Substitutions in a minibinder against the UPF0102 protein BXY53_2477

The target was the UPF0102 protein BXY53_2477 from Dichotomicrobium thermohalophilum.

Target sequence: MGQLMLEVEESTNAVNPGNNQSSALRTRKRRKAPSSYLKGIDAEAIAAQILQRKGFRLLDRRYRTAAGELDLVVADGQSLAFVEVKRRTSHATAGEAITVRQQIRMTGAAEIWLQEHPEYADRDITFDAVLICPRSAPQHIPDAFRPAA

Starting binder sequence: MSVYLLLIIHQSELTYLIRRLKRSTDKKERKKLRKAIKPTLKEFKKDIKNLMDDPKDKKLAEKVFKKYKRRLKKA

Predicted starting complex, target first:
């Protein structure tokens, strides 16, 4: 049997089950959970996972250009979505806007991305947000904004 | 304006409006959405006519325009 299988199992088990007391401590009124492992949560990885469960493929992550940046680029057979991942400390606020500055930067990066990937040019294009809250379910907001000319 | 910026602007708007049209069962809302889609398609057609420098760009934009025209008709 492969030693690699045993290493993976032990590593996975050692990380999770021993922290039930941290969970109990959390229910005892820690409004903030400021521990370093909560701050180390990769919001972009969580957002990608949610979108993948919805049937999207991850095409790019942390795509940066001189014009701007995109946190995630995802697609399915019909759609191409340029995604902003937003970390929140409170309950999901319906309709929290991506700022105009961020919209301009996302649109500029999307133009360059699409120029590099013209095979996606005929997909339905959306600019989405994913809200990541430490204490509640993540929220995917399709069509969070549409660029203006 | 590059063809890709043109496509992003018009496809994102058309995507939004046509998705709303497909989900709507209210006759007045559907009529309103069709009236909002028409000027977007007209503007897109006009922008394609101004793409004279690269035949590949114009052909791509026309392909996308025809896609949304057909989707509007079916919706």
């Amino acid at each position: 049997m492969g030693q690699l299988m045993l290493e993976v199992e032990e590593s996975t088990n050692a990380v999770n089950p021993g922290n039930n007391q941290s969970s109990a401590l959390r229910t005892r009124k820690r409004r903030k959970a400021p521990s370093s492992y909560l701050k180390g949560i990769d919001a972009e990885a969580i957002a990608a996972q949610i979108l993948q469960r919805k049937g999207f493929r991850l095409l790019d992550r942390r795509y940066r250009t001189a014009a701007g940046e995109l946190d995630l680029v995802v697609a399915d057979g019909q759609s191409l979505a340029f995604v902003e991942v937003k970390r929140r400390t409170s309950h999901a606020t319906a309709g929290e806007a991506i700022t105009v500055r961020q919209q301009i930067r996302m649109t500029g990066a999307a133009e360059i991305w699409l120029q590099e990937h013209p095979e996606y040019a005929d997909r339905d294009i959306t600019f989405d947000a994913v809200l990541i809250c430490p204490r509640s379910a993540p929220q995917h907001i399709p069509d969070a904004f549409r660029p203006a000319a | 304006m590059s063809v890709y910026l043109l496509l992003i602007i018009h496809q994102s708007e058309l995507t939004y409006l046509i998705r709303r049209l497909k989900r709507s069962t209210d006759k007045k809302e559907r009529k309103k959405l069709r009236k909002a889609i028409k000027p977007t398609l007209k503007e897109f057609k006009k922008d394609i006519k101004n793409l004279m420098d690269d035949p590949k760009d114009k052909k791509l934009a026309e392909k996308v325009f025809k896609k949304y025209k057909r989707r509007l008709k079916k919706a």

All structures and all shifts in binding described here are computational predictions, with no measurement behind them.

1. The first candidate combined L5->H and V64->Y on the starting design, which served as the template. L5, in the binder's first helix, lay against target E111, and V64, in its third, against target D122. The candidate ranked far lower. H5 hydrogen-bonded to E111 and Y64 to the target's R123 backbone, but binder S2, S12 and E13 lost their links to target E111, I125 and R146, respectively. The bulkier side chains may have unsettled the first helix, though neither could be blamed individually.

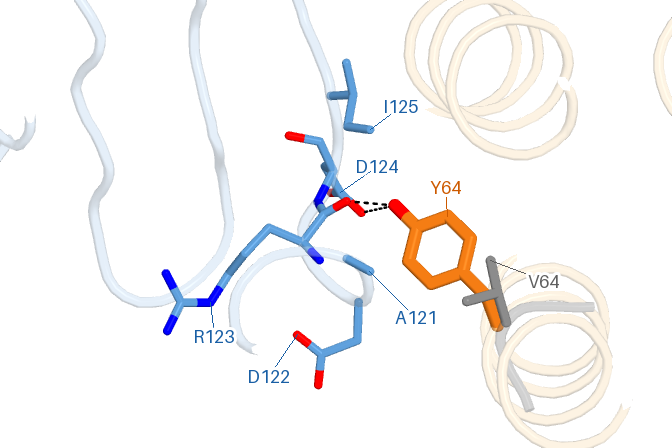
V64->Y beside target residues A121 to I125, with the old side chain in gray, the new one in orange and the target's residues in blue. In every panel, a dashed line is a polar contact in that particular model; the text follows the consensus of the predictions, so the two can differ.

2. S12->T added a methyl group to a first-helix serine that rested on target I125. By the model, this candidate was much less likely to bind. T12 kept I125 and reached target F127, R146 and P147, while binder R19 lost its salt bridge to target D143. That loss may have outweighed the extra packing, although the contacts did not show that threonine itself fitted badly.

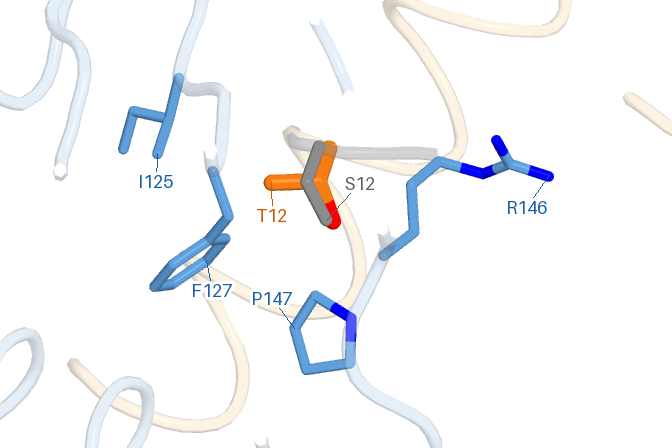
S12->T with target I125, F127, R146 and P147.

3. E13->S was paired with K27->E. Binder E13 formed a salt bridge with target R146, whereas K27, in the second helix, had no lasting contact with the target. A much weaker binder was predicted. S13 only grazed R146, and E27 stayed clear of the target. The missing charge pair was one possible cause, but the charge reversal at position 27 could also have affected the binder's own fold.

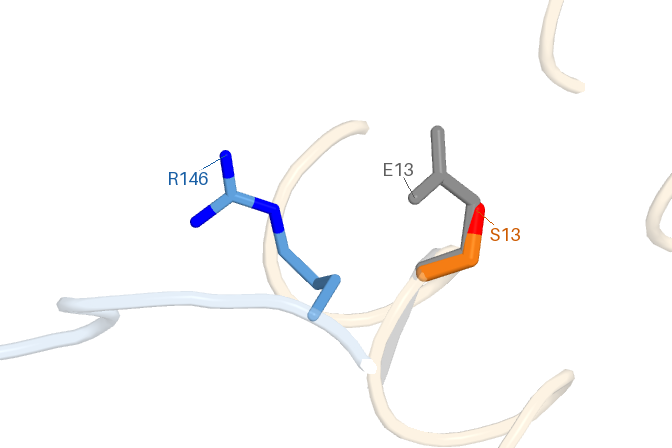
E13->S next to target R146.

4. K32->E and F44->M both fell in the binder's second helix, where neither original residue engaged the target. The candidate ranked higher and became the template, carrying both substitutions forward. E32 and M44 also stayed off the interface, and binder S12 eased away from target I125, so the contacts did not explain the gain. An effect on the binder's charge balance or internal packing was conceivable, with no way to divide the credit.

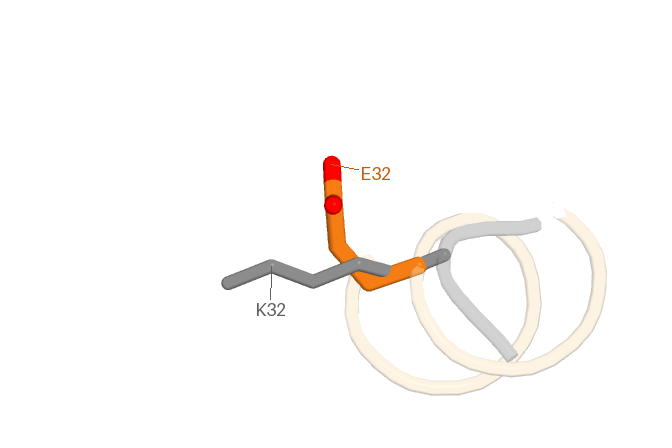
K32->E, with no target residue near enough to be drawn.

5. S12->T was tried on the new template, in which the serine only brushed target I125, R146 and P147. The ranking was essentially unchanged, and the template kept its serine. T12 again settled against target I125, F127, R146 and P147, this time without costing binder R19 its salt bridge. Threonine's effect apparently depended on the rest of the design, and in neither setting did its added contacts bring a predicted benefit.

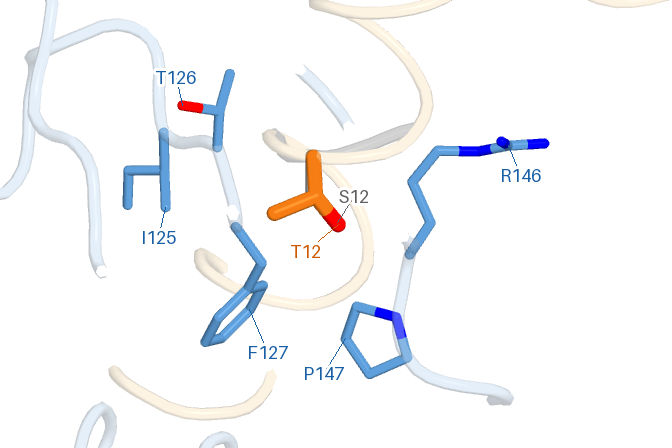
S12->T among target I125, T126, F127, R146 and P147.

6. S12->W put the largest side chain at the same position, in place of serine's light contact with target I125, R146 and P147. The expected result was a far weaker binder. W12 lay against target F145, R146 and P147 and hydrogen-bonded to the F145 backbone, but binder Y16 lost its contact with R146. The indole probably needed more room than the site offered and found it at the expense of its neighbor one turn along the helix.

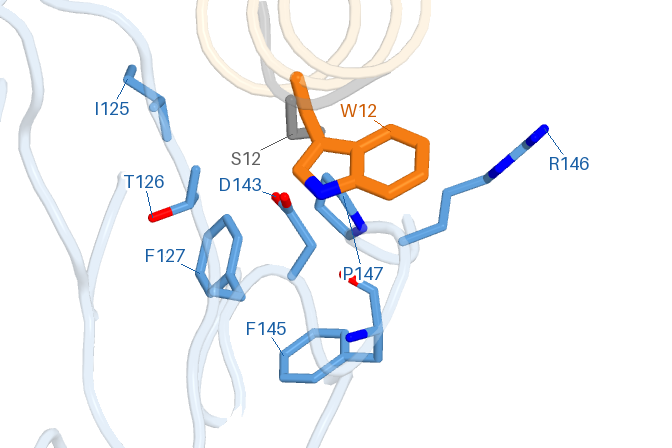
S12->W with target I125 to F127, D143 and F145 to P147.

7. I9->L came with E13->M, both in the first helix. Binder I9 touched target A149, and E13 was ion-paired with target R146. The model made this candidate far less likely to bind. L9 preserved the A149 contact, while the uncharged M13 merely skimmed R146. As in candidate 3, a drop accompanied the removal of that salt bridge, but a second substitution again prevented a firm attribution.

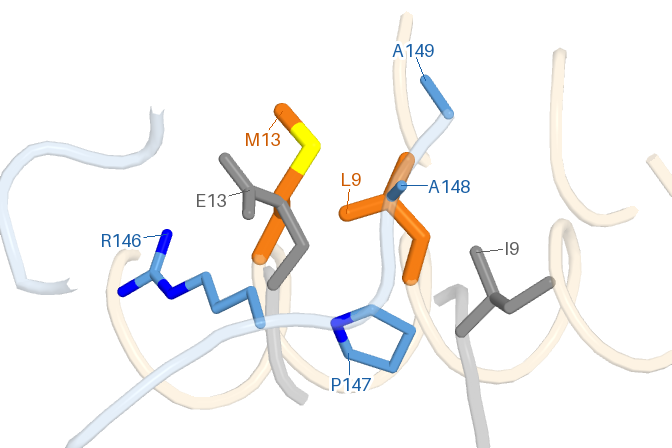
I9->L and E13->M beside target R146 to A149.

8. K67->A shortened a third-helix lysine that hydrogen-bonded to the target's D122 backbone and formed a salt bridge with target D124. The candidate fell far below the template in rank, and the model could no longer place it reliably on the target. Alanine had neither the reach nor the charge for those interactions, which suggested that K67 was an important anchor on this acidic loop and the adjoining strand.

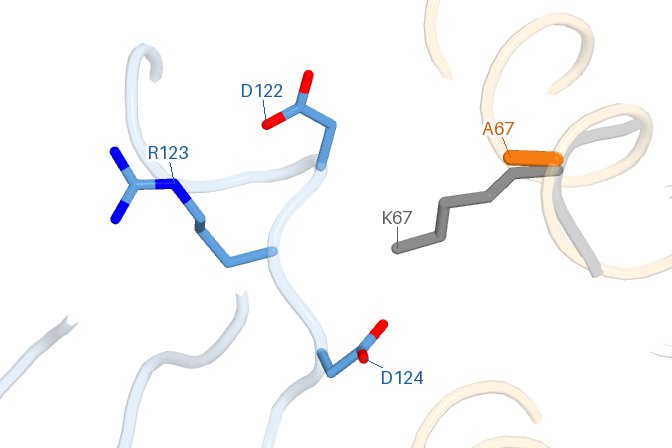
K67->A near target D122, R123 and D124, with the variant laid onto the template's pose.

9. Q11->Y replaced a first-helix glutamine that hydrogen-bonded to the target's A121 backbone and leaned on target I125. This candidate was expected to be a much weaker binder. Y11 made no persistent contact with the target. The rigid aromatic ring probably could not fit into the space along the target's backbone that the flexible glutamine had occupied.

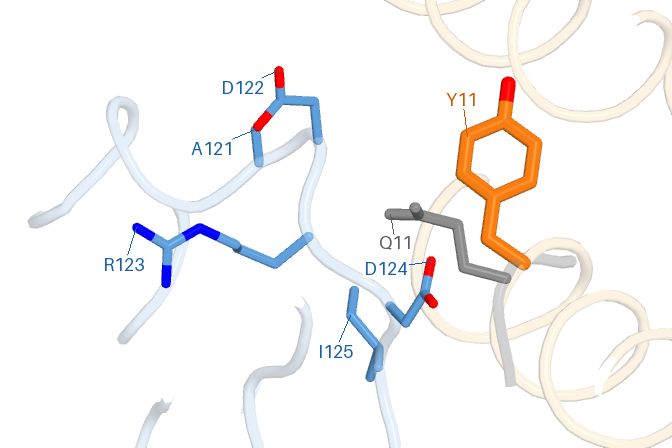
Q11->Y alongside target A121 to I125.

10. Q11->S put a small polar residue in place of the same glutamine, with its hydrogen bond to target A121 and contact with target I125. The model judged it more likely to bind, and S11 joined E32 and M44 in the template. Serine kept the I125 contact without the hydrogen bond, and binder L7 now rested on A121. The bond was therefore dispensable. Together with the tyrosine result, this suggested that a small side chain let the helix seat better.

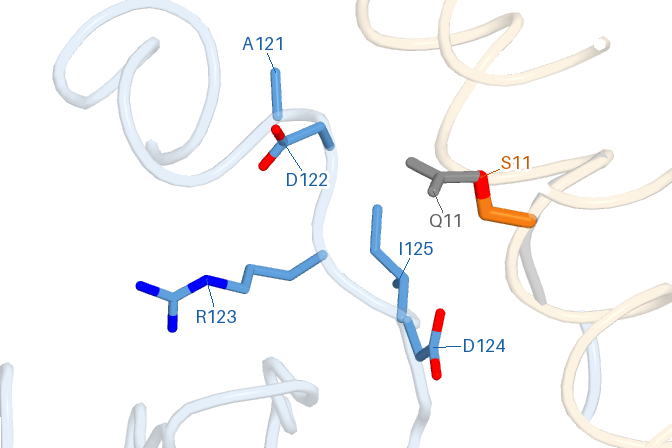
Q11->S alongside target A121 to I125.

11. L60->I exchanged a third-helix leucine, in contact with target A121, for its isomer. The candidate ranked about level with the template and was not adopted. I60, branched nearer the backbone, made only faint contact with A121. Close packing from this position seemed to contribute little, at least while the side chain remained hydrophobic.

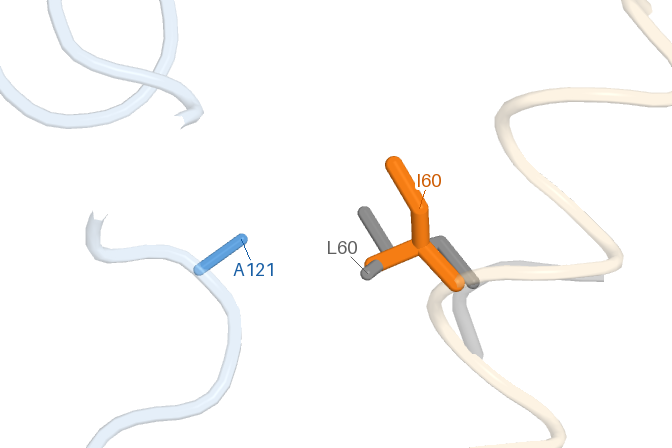
L60->I next to target A121.

12. R19->E reversed the charge of a first-helix arginine that hydrogen-bonded to target S79 and formed a salt bridge with target D143. Binding became much less likely, by the model. E19 held no stable contact with the target, and the binder moved to a different pose. A carboxylate facing D143 would be repelled, so the substitution probably both removed an anchor and pushed this part of the helix away.

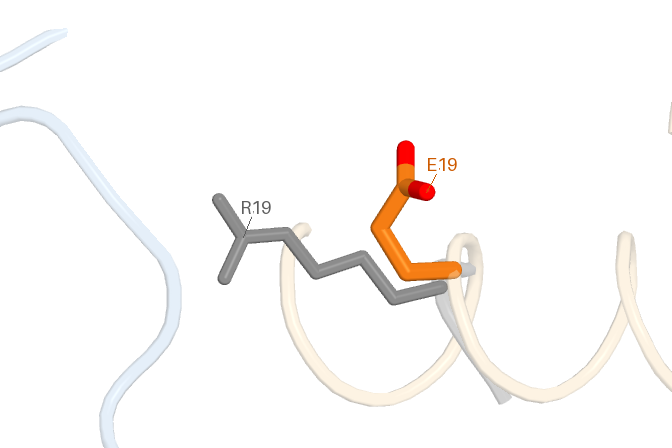
R19->E, with the template laid onto the new pose and no target residue close enough to be drawn.

13. Y4->F was combined with E13->S. Binder Y4 lay across target L114, Q115, P118 and A121, while E13, in this template, had only a marginal contact with target R146. The candidate was expected to bind about as well as the template, which stayed as it was. F4 retained L114, Q115 and P118, and S13 remained at the fringe of R146. The ring at position 4 appeared to matter more than its hydroxyl. E13 may have been expendable here because its salt bridge was already absent.

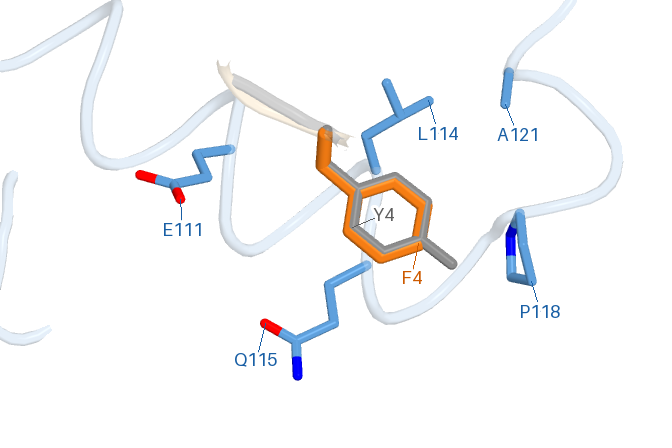
Y4->F with target E111, L114, Q115, P118 and A121.

14. V64->G removed the third-helix side chain that sat against target D122. The ranking hardly moved, and valine was kept. G64 was left with a glancing contact, and the first helix readjusted. Binder I8, I9 and S11 gained contacts with target I125, P147 and the R123 backbone, respectively, while binder Y4, L7 and R19 lost theirs with target P118, A121 and S79. These changes may have offset one another, and the valine looked nonessential.

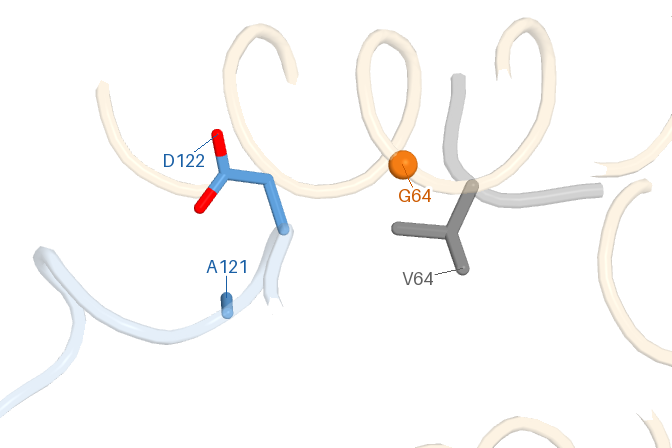
V64->G near target A121 and D122.

15. L5->Q was paired with K63->E. Binder L5 lay against target E111, and K63, in the third helix, formed a salt bridge with target D122. The candidate ranked far lower, and no dependable binding pose emerged. Placing a negative charge opposite D122 was a plausible cause, consistent with the results for binder K67 and R19. The loss of leucine's nonpolar surface could also have contributed.

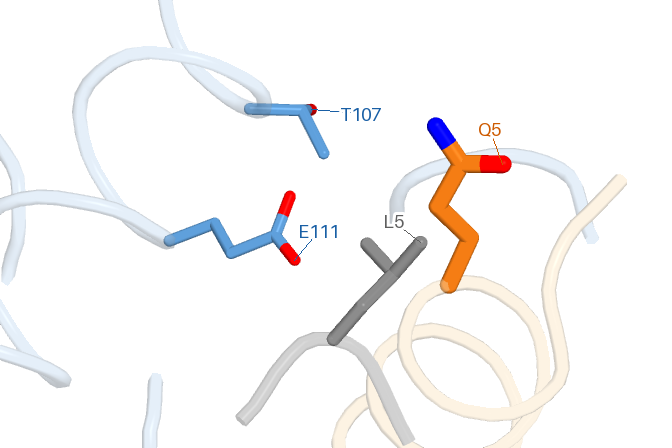
L5->Q near target T107 and E111, with the variant laid onto the template's pose.

16. L5->M came with S12->G. Binder L5 contacted target E111, and S12 lightly touched target I125, F127, R146 and P147. The candidate was predicted to be a weaker binder and was set aside. M5 kept E111 and extended to target T107, while G12 only brushed I125 and R146. Binder S11 gained a hydrogen bond to the I125 backbone, but binder Y16 lost target D143. Glycine may have loosened the helix, though its effect could not be separated from methionine's.

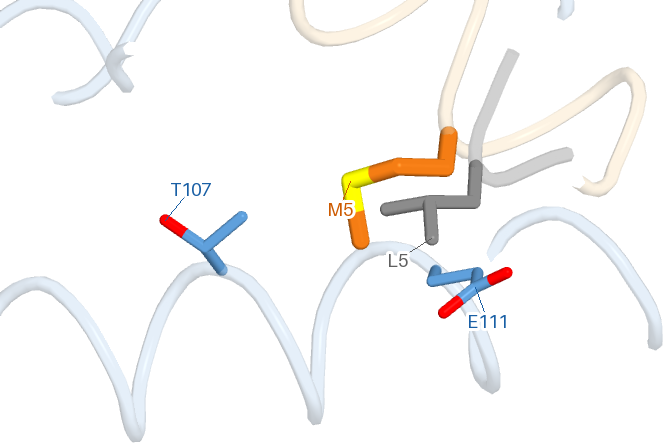
L5->M with target T107 and E111.

The best design was candidate 10, which carried Q11->S, K32->E and F44->M. It ranked far higher than the starting design, and its interface was predicted with confidence.

Final binder sequence: MSVYLLLIIHSSELTYLIRRLKRSTDKKERKELRKAIKPTLKEMKKDIKNLMDDPKDKKLAEKVFKKYKRRLKKA

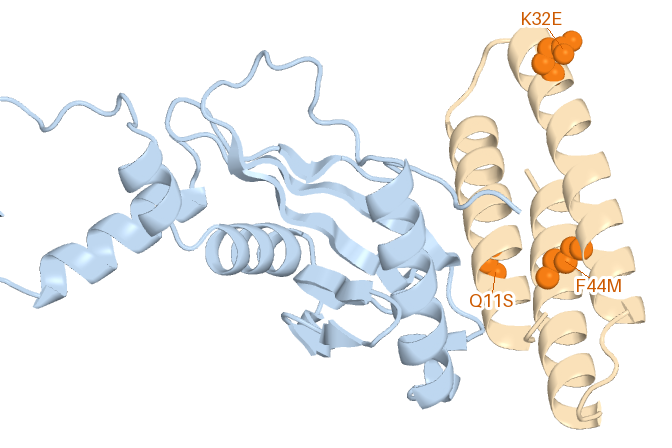
The final complex, with the target in pale blue, the binder in pale orange and the side chains that differ from the start as orange spheres.

For this target, the predictions favored positive side chains facing its aspartates. Single substitutions supported binder K67 at target D122 and D124, and binder R19 at target D143 and S79. Binder K63 paired with D122, although it was changed only alongside another residue, and the untested binder Y68 and R71 also engaged D124. Removing the charge at position 67 or placing an acid at 19 or 63 was disfavored.

Along the first helix, the favored designs kept an aromatic ring at position 4 and aliphatic residues at 5 and 8, covering the target's helical face from A110 to P118 and reaching its F127. Binder L7, I9, T15 and Y16 extended the contact to target A121, A149, D124 and R146, respectively. Every candidate that replaced binder L5 ranked lower, though each carried a second substitution.

Near target I125, the model preferred small side chains, with serine at binder positions 11 and 12, and strongly disfavored tyrosine at 11 and tryptophan at 12. It tolerated isoleucine at 60 and glycine at 64, while the value of binder E13 appeared to depend on the template. Binder E32 and M44 were favored as a pair despite lying outside the interface. Throughout, extra contacts did not improve the prediction when they came at the cost of existing ones.